# Interface chemistry of a minibinder against a Leptospira DUF4303 protein

The starting design was a 77-residue minibinder that laid its second and third helices against a DUF4303 domain-containing protein from Leptospira. All structures, and all gains, losses and ties described here, were computed rather than measured.

Target sequence: MFDVQKLANFALSEIEKFSKEHPNETFYTFAIDSSLLCMNSIEHFEKSLKEFASKSPRYYDSPDQIRKLRESPKAWAYNGFVCFRSLNVPNGSDSGPFDENLYKEHCDLDREAQEKSAYAIAMDQVLEILRQKDAFRVLKKISDFRILSAIHPS

Starting design: MKKEKIEKLVKKIKKIMKKIEKEMAEKENDNIEEFPFFAEGFERILEDKGLSFKAKILLLEELYNSLKQLLKEIKKE

On helix 2, binder F37 nestled among target F52, L69, S72, K74 and A75. On helix 3, binder L58 lay against target C83, R85 and S86, while binder E61 and E62 formed salt bridges with target R85. Each new design was made from, and compared with, the best so far, called the incumbent.

## 1. P36Y + F38Y

The P36Y + F38Y design was predicted to associate with the target less readily than the incumbent. In helix 2, binder P36 had grazed target F52 and binder F38 had rested against target K74. The mutant could not be placed reliably, so neither tyrosine could be assessed, and both were discarded.

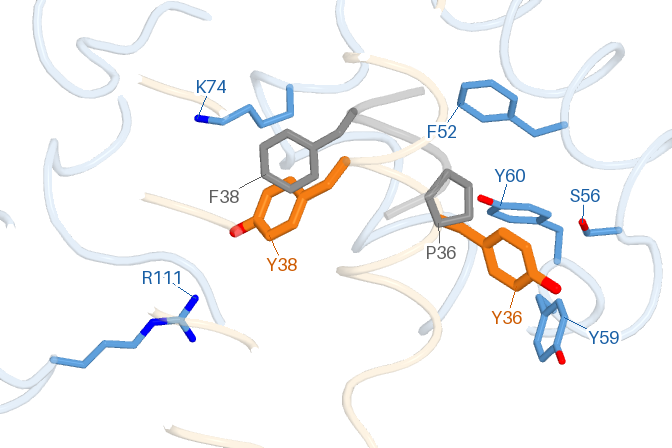
P36Y + F38Y near target F52 and K74, with old side chains gray, new ones orange and target residues blue. These views use one predicted model apiece and draw its polar contacts as dashes; the description keeps to bonds found in a majority of the models.

## 2. L58Q + E61D

For L58Q + E61D, the predicted binding outlook was negative. Binder D61 preserved the salt bridge to target R85, but binder Q58 only skimmed target C83, R85 and S86. A polar amide may have covered this patch less well than leucine, although the mutations were not separated. Neither was kept.

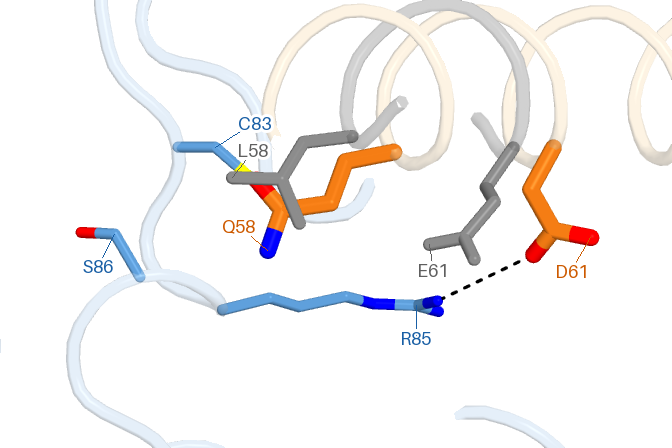
L58Q + E61D beside target C83, R85 and S86.

## 3. F38K + R44Q + L58F + L59V

After F38K + R44Q + L58F + L59V, the binder was predicted to hold on far more loosely. The mutations altered both interface helices, replacing binder R44, which had hydrogen-bonded to the backbone of target W76, and binder L59, which had touched target L36 and G80. No dependable arrangement emerged to explain the loss, and the incumbent remained.

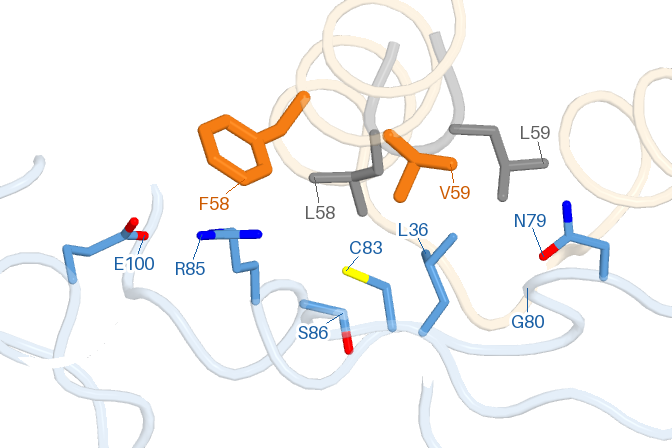
L58F + L59V near target L36, G80, C83 and R85.

## 4. E40L + E61L + E62R + Q69R

E40L + E61L + E62R + Q69R left the modelled hold much looser. Both binder glutamates paired with target R85 were removed, and one became a potentially repulsive arginine. This was a plausible cause, but the mutant's position on the target was uncertain. The design was dropped.

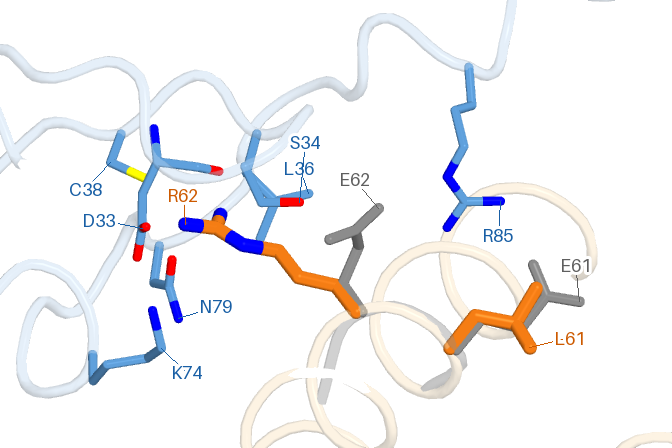
E62R + E61L, laid onto the earlier design's pose, near target S34, L36 and R85.

## 5. A55M

It appeared that A55M raised the predicted affinity. Binder A55, in helix 3, had made no consistent contact, whereas methionine reached target V82. Its long, flexible side chain probably supplied hydrophobic contact across a gap that alanine could not span. This design became the incumbent.

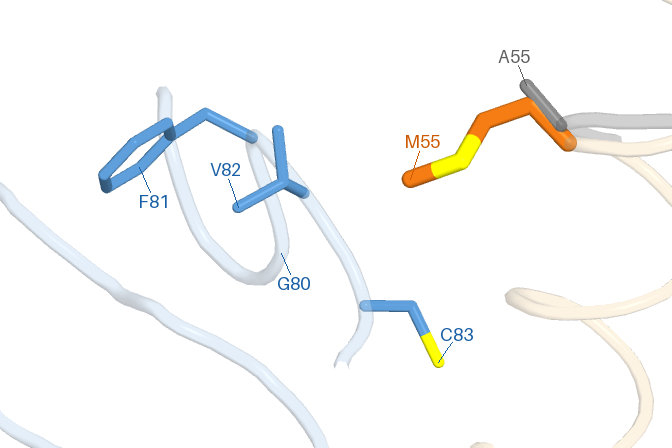
A55M beside target V82 and C83.

## 6. E33Y + R44F + K54E + E62K

E33Y + R44F + K54E + E62K made predicted binding far weaker. Binder E33 had paired with target K68, and binder E62 with target R85 as well as the serines at target positions 34 and 35. Reversing the charge at binder position 62 may again have been costly, though no reliable complex was obtained. The mutations were discarded.

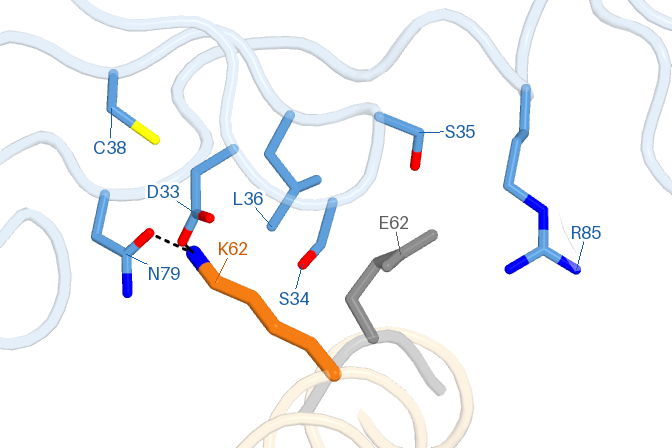
E62K near target S34, S35 and R85.

## 7. E40I + Q69L

The E40I + Q69L design was expected to associate more readily, and became the incumbent. Binder I40 stayed against target F52, giving up a salt bridge to target K55 but also an unfavorable approach to target E51. Binder Q69 had only brushed target C107; leucine settled against target D110, R111 and Q114, presumably along their carbon segments. Binder E62 also gained a hydrogen bond to target Y103. Either mutation could have contributed.

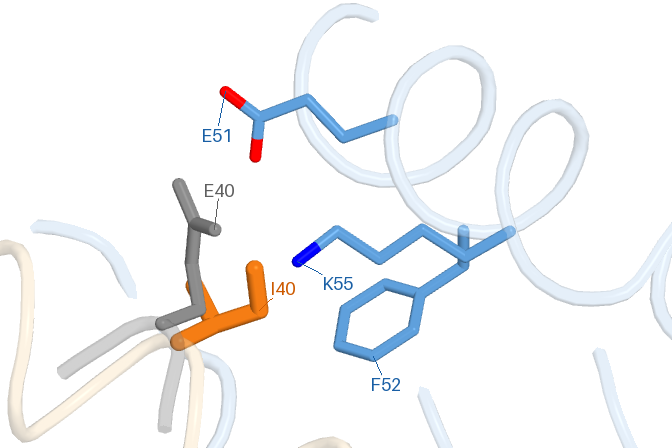
E40I beside target E51, F52 and K55.

## 8. E33D + F38W + L69I + E73D

The computed outlook for E33D + F38W + L69I + E73D was strongly negative, and the design was dropped. Binder D33 retained its pairing with target K68, binder W38 gained a hydrogen bond to target S72, and binder D73 paired with target R111. However, binder I69 disengaged, and binder E62 left target Y103. Isoleucine, which branches nearer the backbone, perhaps could not reproduce leucine's fit.

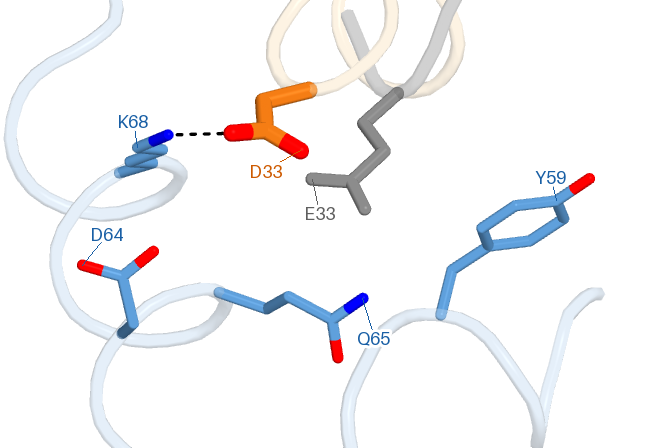
E33D near target Q65 and K68.

## 9. L69D

After L69D, the modelled binder held on far more loosely. Aspartate abandoned leucine's contacts with target D110, R111 and Q114, and binder E62 again left target Y103. This single mutation showed the position's importance: a short carboxylate probably offered too little nonpolar surface and may have been repelled by target D110. Leucine was retained.

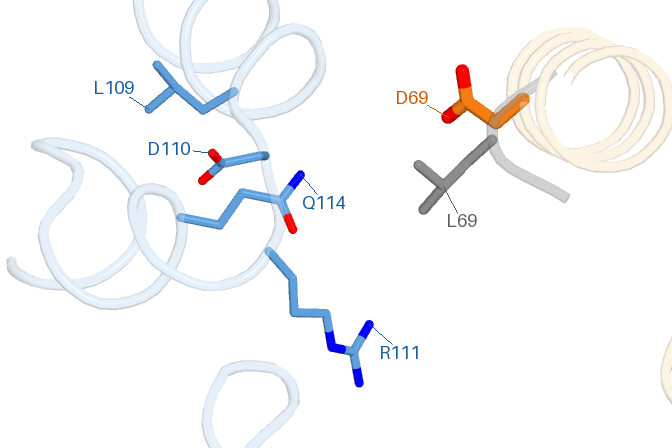
L69D near target D110, R111 and Q114.

## 10. M1S + N29S + L59R + E73D

M1S + N29S + L59R + E73D tightened the predicted hold, and all four mutations were carried forward. The binder's new loop serines made no lasting target contact. Binder R59 traded leucine's contacts with target L36 and G80 for a hydrogen bond to the backbone of target N79. Binder D73 added a salt bridge to target R111, and binder K76 met target D110. These contacts plausibly helped, though no mutation was isolated.

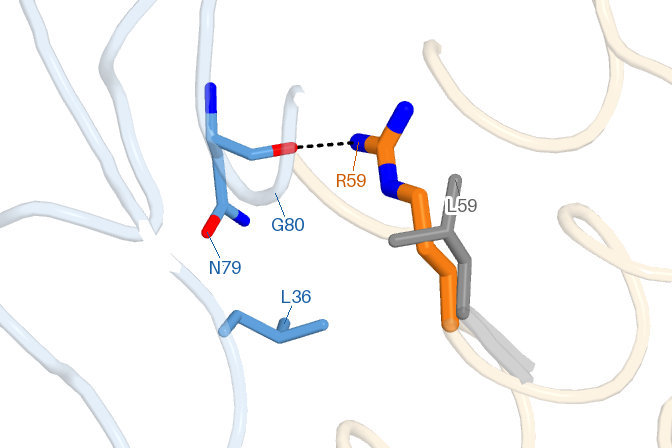
L59R beside target L36, N79 and G80.

## 11. I40V + E61A + N65E + D73N

I40V + E61A + N65E + D73N appeared to lower predicted affinity sharply. Binder V40 still touched target F52, but neutralizing binder E61 and D73 removed their salt bridges to target R85 and R111. Binder E65 also lost asparagine's contact with target C107. These helix 3 losses seemed the likelier cause, and the incumbent stood.

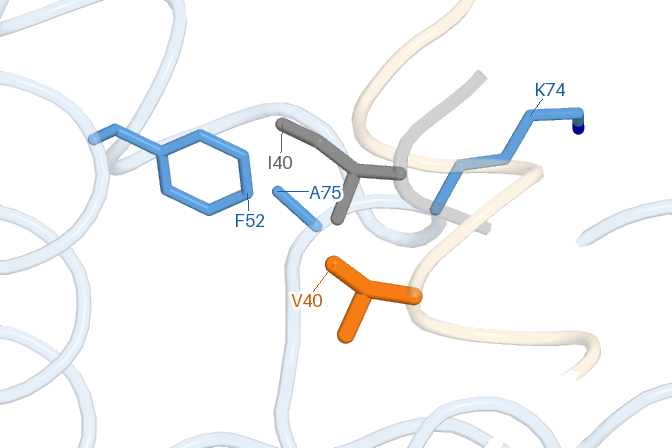
I40V near target F52, K74 and A75.

## 12. F38Y + K54R + E62P + D73F

F38Y + K54R + E62P + D73F made computed binding much weaker and was set aside. Binder Y38 stayed against target K74, and binder R54 gained hydrogen bonds to the backbone of target R85 and N88. Yet binder P62 forfeited the bonds to target S35, Y103 and R85, and binder F73 left target R111. Proline may also have distorted helix 3.

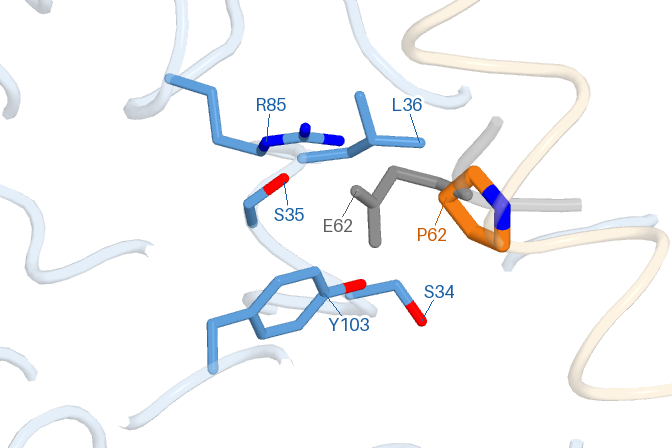
E62P beside target S34, S35, R85 and Y103.

## 13. E33M

The E33M design was predicted to associate about as readily as the incumbent, which was retained. Binder E33 had paired with target K68 while lying near the like-charged target D64. Methionine exchanged both for contacts with target Y59 and Q65, including a backbone hydrogen bond. The gains and losses apparently balanced.

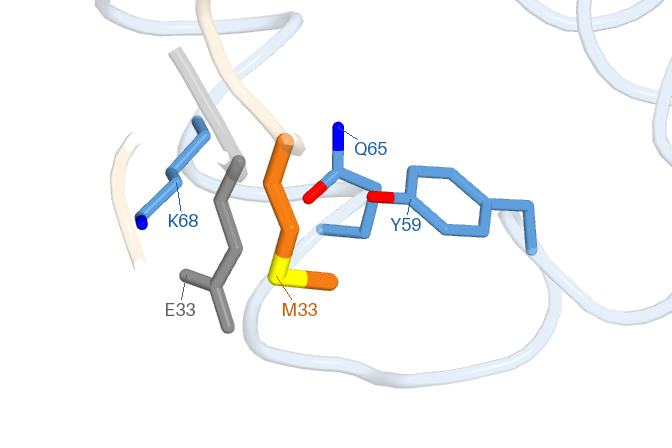
E33M near target Y59, Q65 and K68.

## 14. R44D + K72M

For R44D + K72M, the predicted outlook was neutral, and neither mutation was adopted. Binder D44 lost arginine's hydrogen bonds to target S48, A75 and W76. Binder M72 replaced a hydrogen bond to the backbone of target D108 with contact against target L109 and D110. Either the lost bonds mattered little or the new contacts compensated.

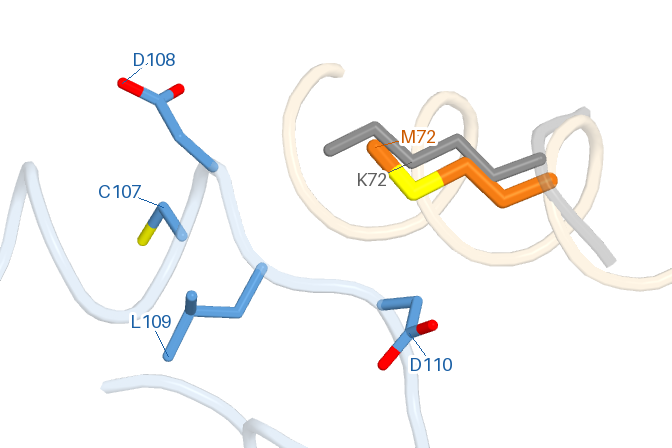
K72M beside target D108, L109 and D110.

## 15. I40F + G41I

After I40F + G41I, the binder was expected to hold on more loosely. Binder F40 still met target F52, and binder I41 pressed against target K74, which glycine had hardly reached. Hydrogen bonds from binder R44 to target A75 and from binder S66 to target S34 disappeared, suggesting that the added bulk shifted the interface. The pair was discarded.

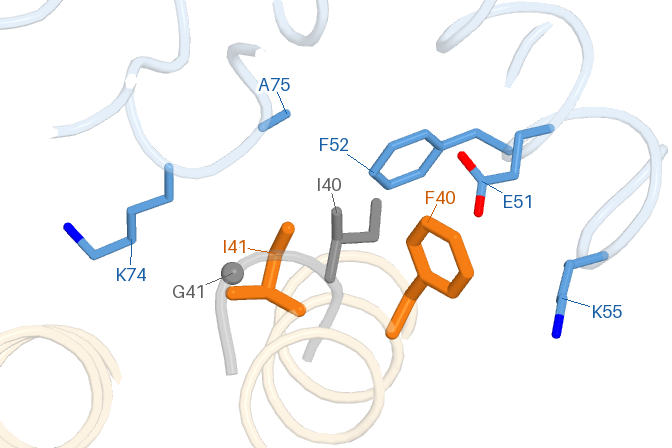
I40F + G41I near target F52, K74 and A75.

## 16. E33Y + R59K + L69M + D73I

E33Y + R59K + L69M + D73I loosened the modelled hold. Binder K59 preserved the bond to target N79, but binder Y33 and I73 gave up salt bridges to target K68 and R111. Binder M69 only skimmed the target, suggesting that hydrophobicity without leucine's shape was insufficient. The incumbent remained.

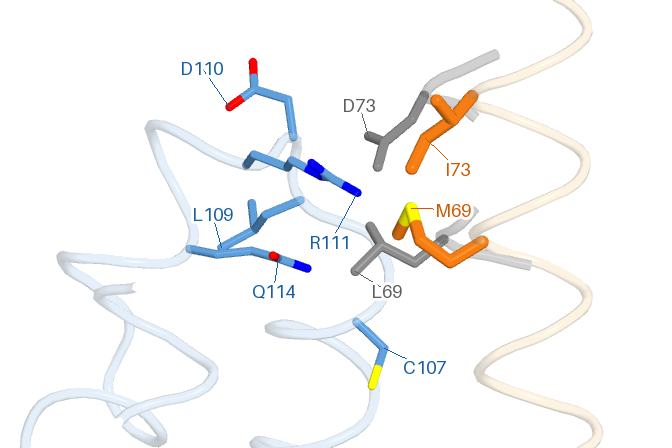
L69M + D73I near target D110, R111 and Q114.

## 17. F38W + L58W + N65V + S66Y

F38W + L58W + N65V + S66Y appeared to reduce predicted affinity greatly and was dropped. Binder W58 kept leucine's partners, but binder W38 and V65 made only glancing contacts. Binder Y66 lost serine's hydrogen bonds to target S34 and K74, and binder L69 withdrew from target D110 and R111. The larger rings may have displaced helix 3.

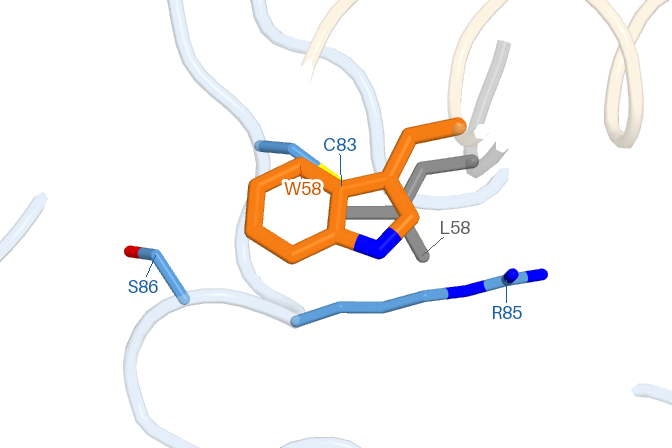
L58W beside target C83, R85 and S86.

## 18. K54S + M55L + L58A + R59Q

K54S + M55L + L58A + R59Q made predicted binding far weaker. Binder L55 still reached target V82, and binder Q59 hydrogen-bonded to the backbone of target N79 and G80. Binder A58, however, no longer covered target R85 and S86, and binder E62 lost its bond to target S35. Shrinking position 58 was a plausible contributor, and none of the mutations was kept.

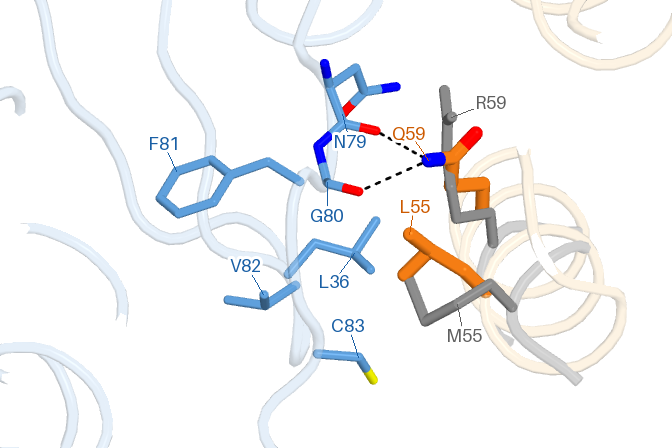
M55L + R59Q near target N79, G80 and V82.

## 19. K72P

The K72P design was predicted to associate less readily, and lysine was retained. Proline lost the hydrogen bond to target D108, while binder L69 and K76 both parted from target D110. Because methionine had lost the same bond in a design with no net penalty, disruption of helix 3 seemed the better explanation.

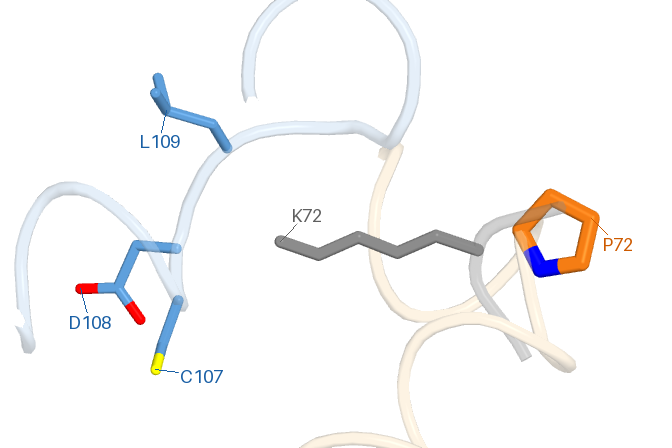
K72P near target C107, D108 and L109.

## The final design and what the target favors

Design 10 was the best overall, with a confidently modelled interface and much stronger predicted binding than the start. It carried M1S + N29S + E40I + A55M + L59R + Q69L + E73D.

Final design: SKKEKIEKLVKKIKKIMKKIEKEMAEKESDNIEEFPFFAIGFERILEDKGLSFKMKILRLEELYNSLKLLLKDIKKE

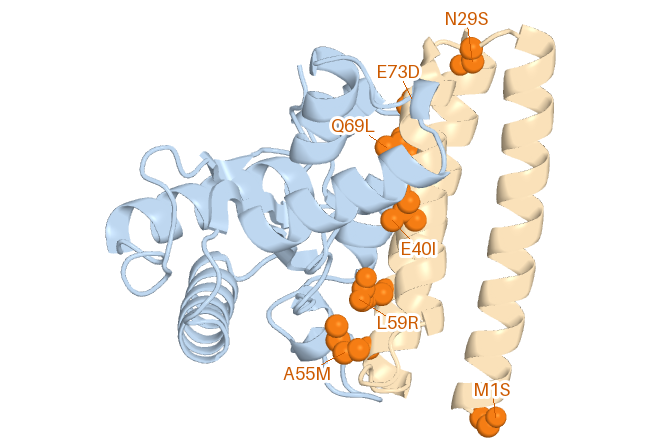
The final complex, with the target pale blue, the binder pale orange and side chains differing from the start as orange spheres.

The predictions favored well-fitted nonpolar side chains along binder helix 3. The clearest evidence, from single mutations, supported methionine at position 55 against target V82 and leucine at 69 against target D110, R111 and Q114. Combined mutations also pointed to leucine at binder position 58 and isoleucine at 40. Binder F37 and F38 seated helix 2, although F37 was never varied.

Among polar binder positions, the predictions favored glutamates at 61 and 62 facing target R85, aspartate at 73 facing target R111, a hydrogen-bond donor at 59 and serine at 66, though none was tested alone. Binder positions 33, 44 and 72 tolerated some substitutions. The predictions argued against removing or reversing the acidic charges facing the target's arginines, placing aspartate at binder position 69, introducing proline into helix 3, and adding large aromatic rings where smaller side chains already fitted.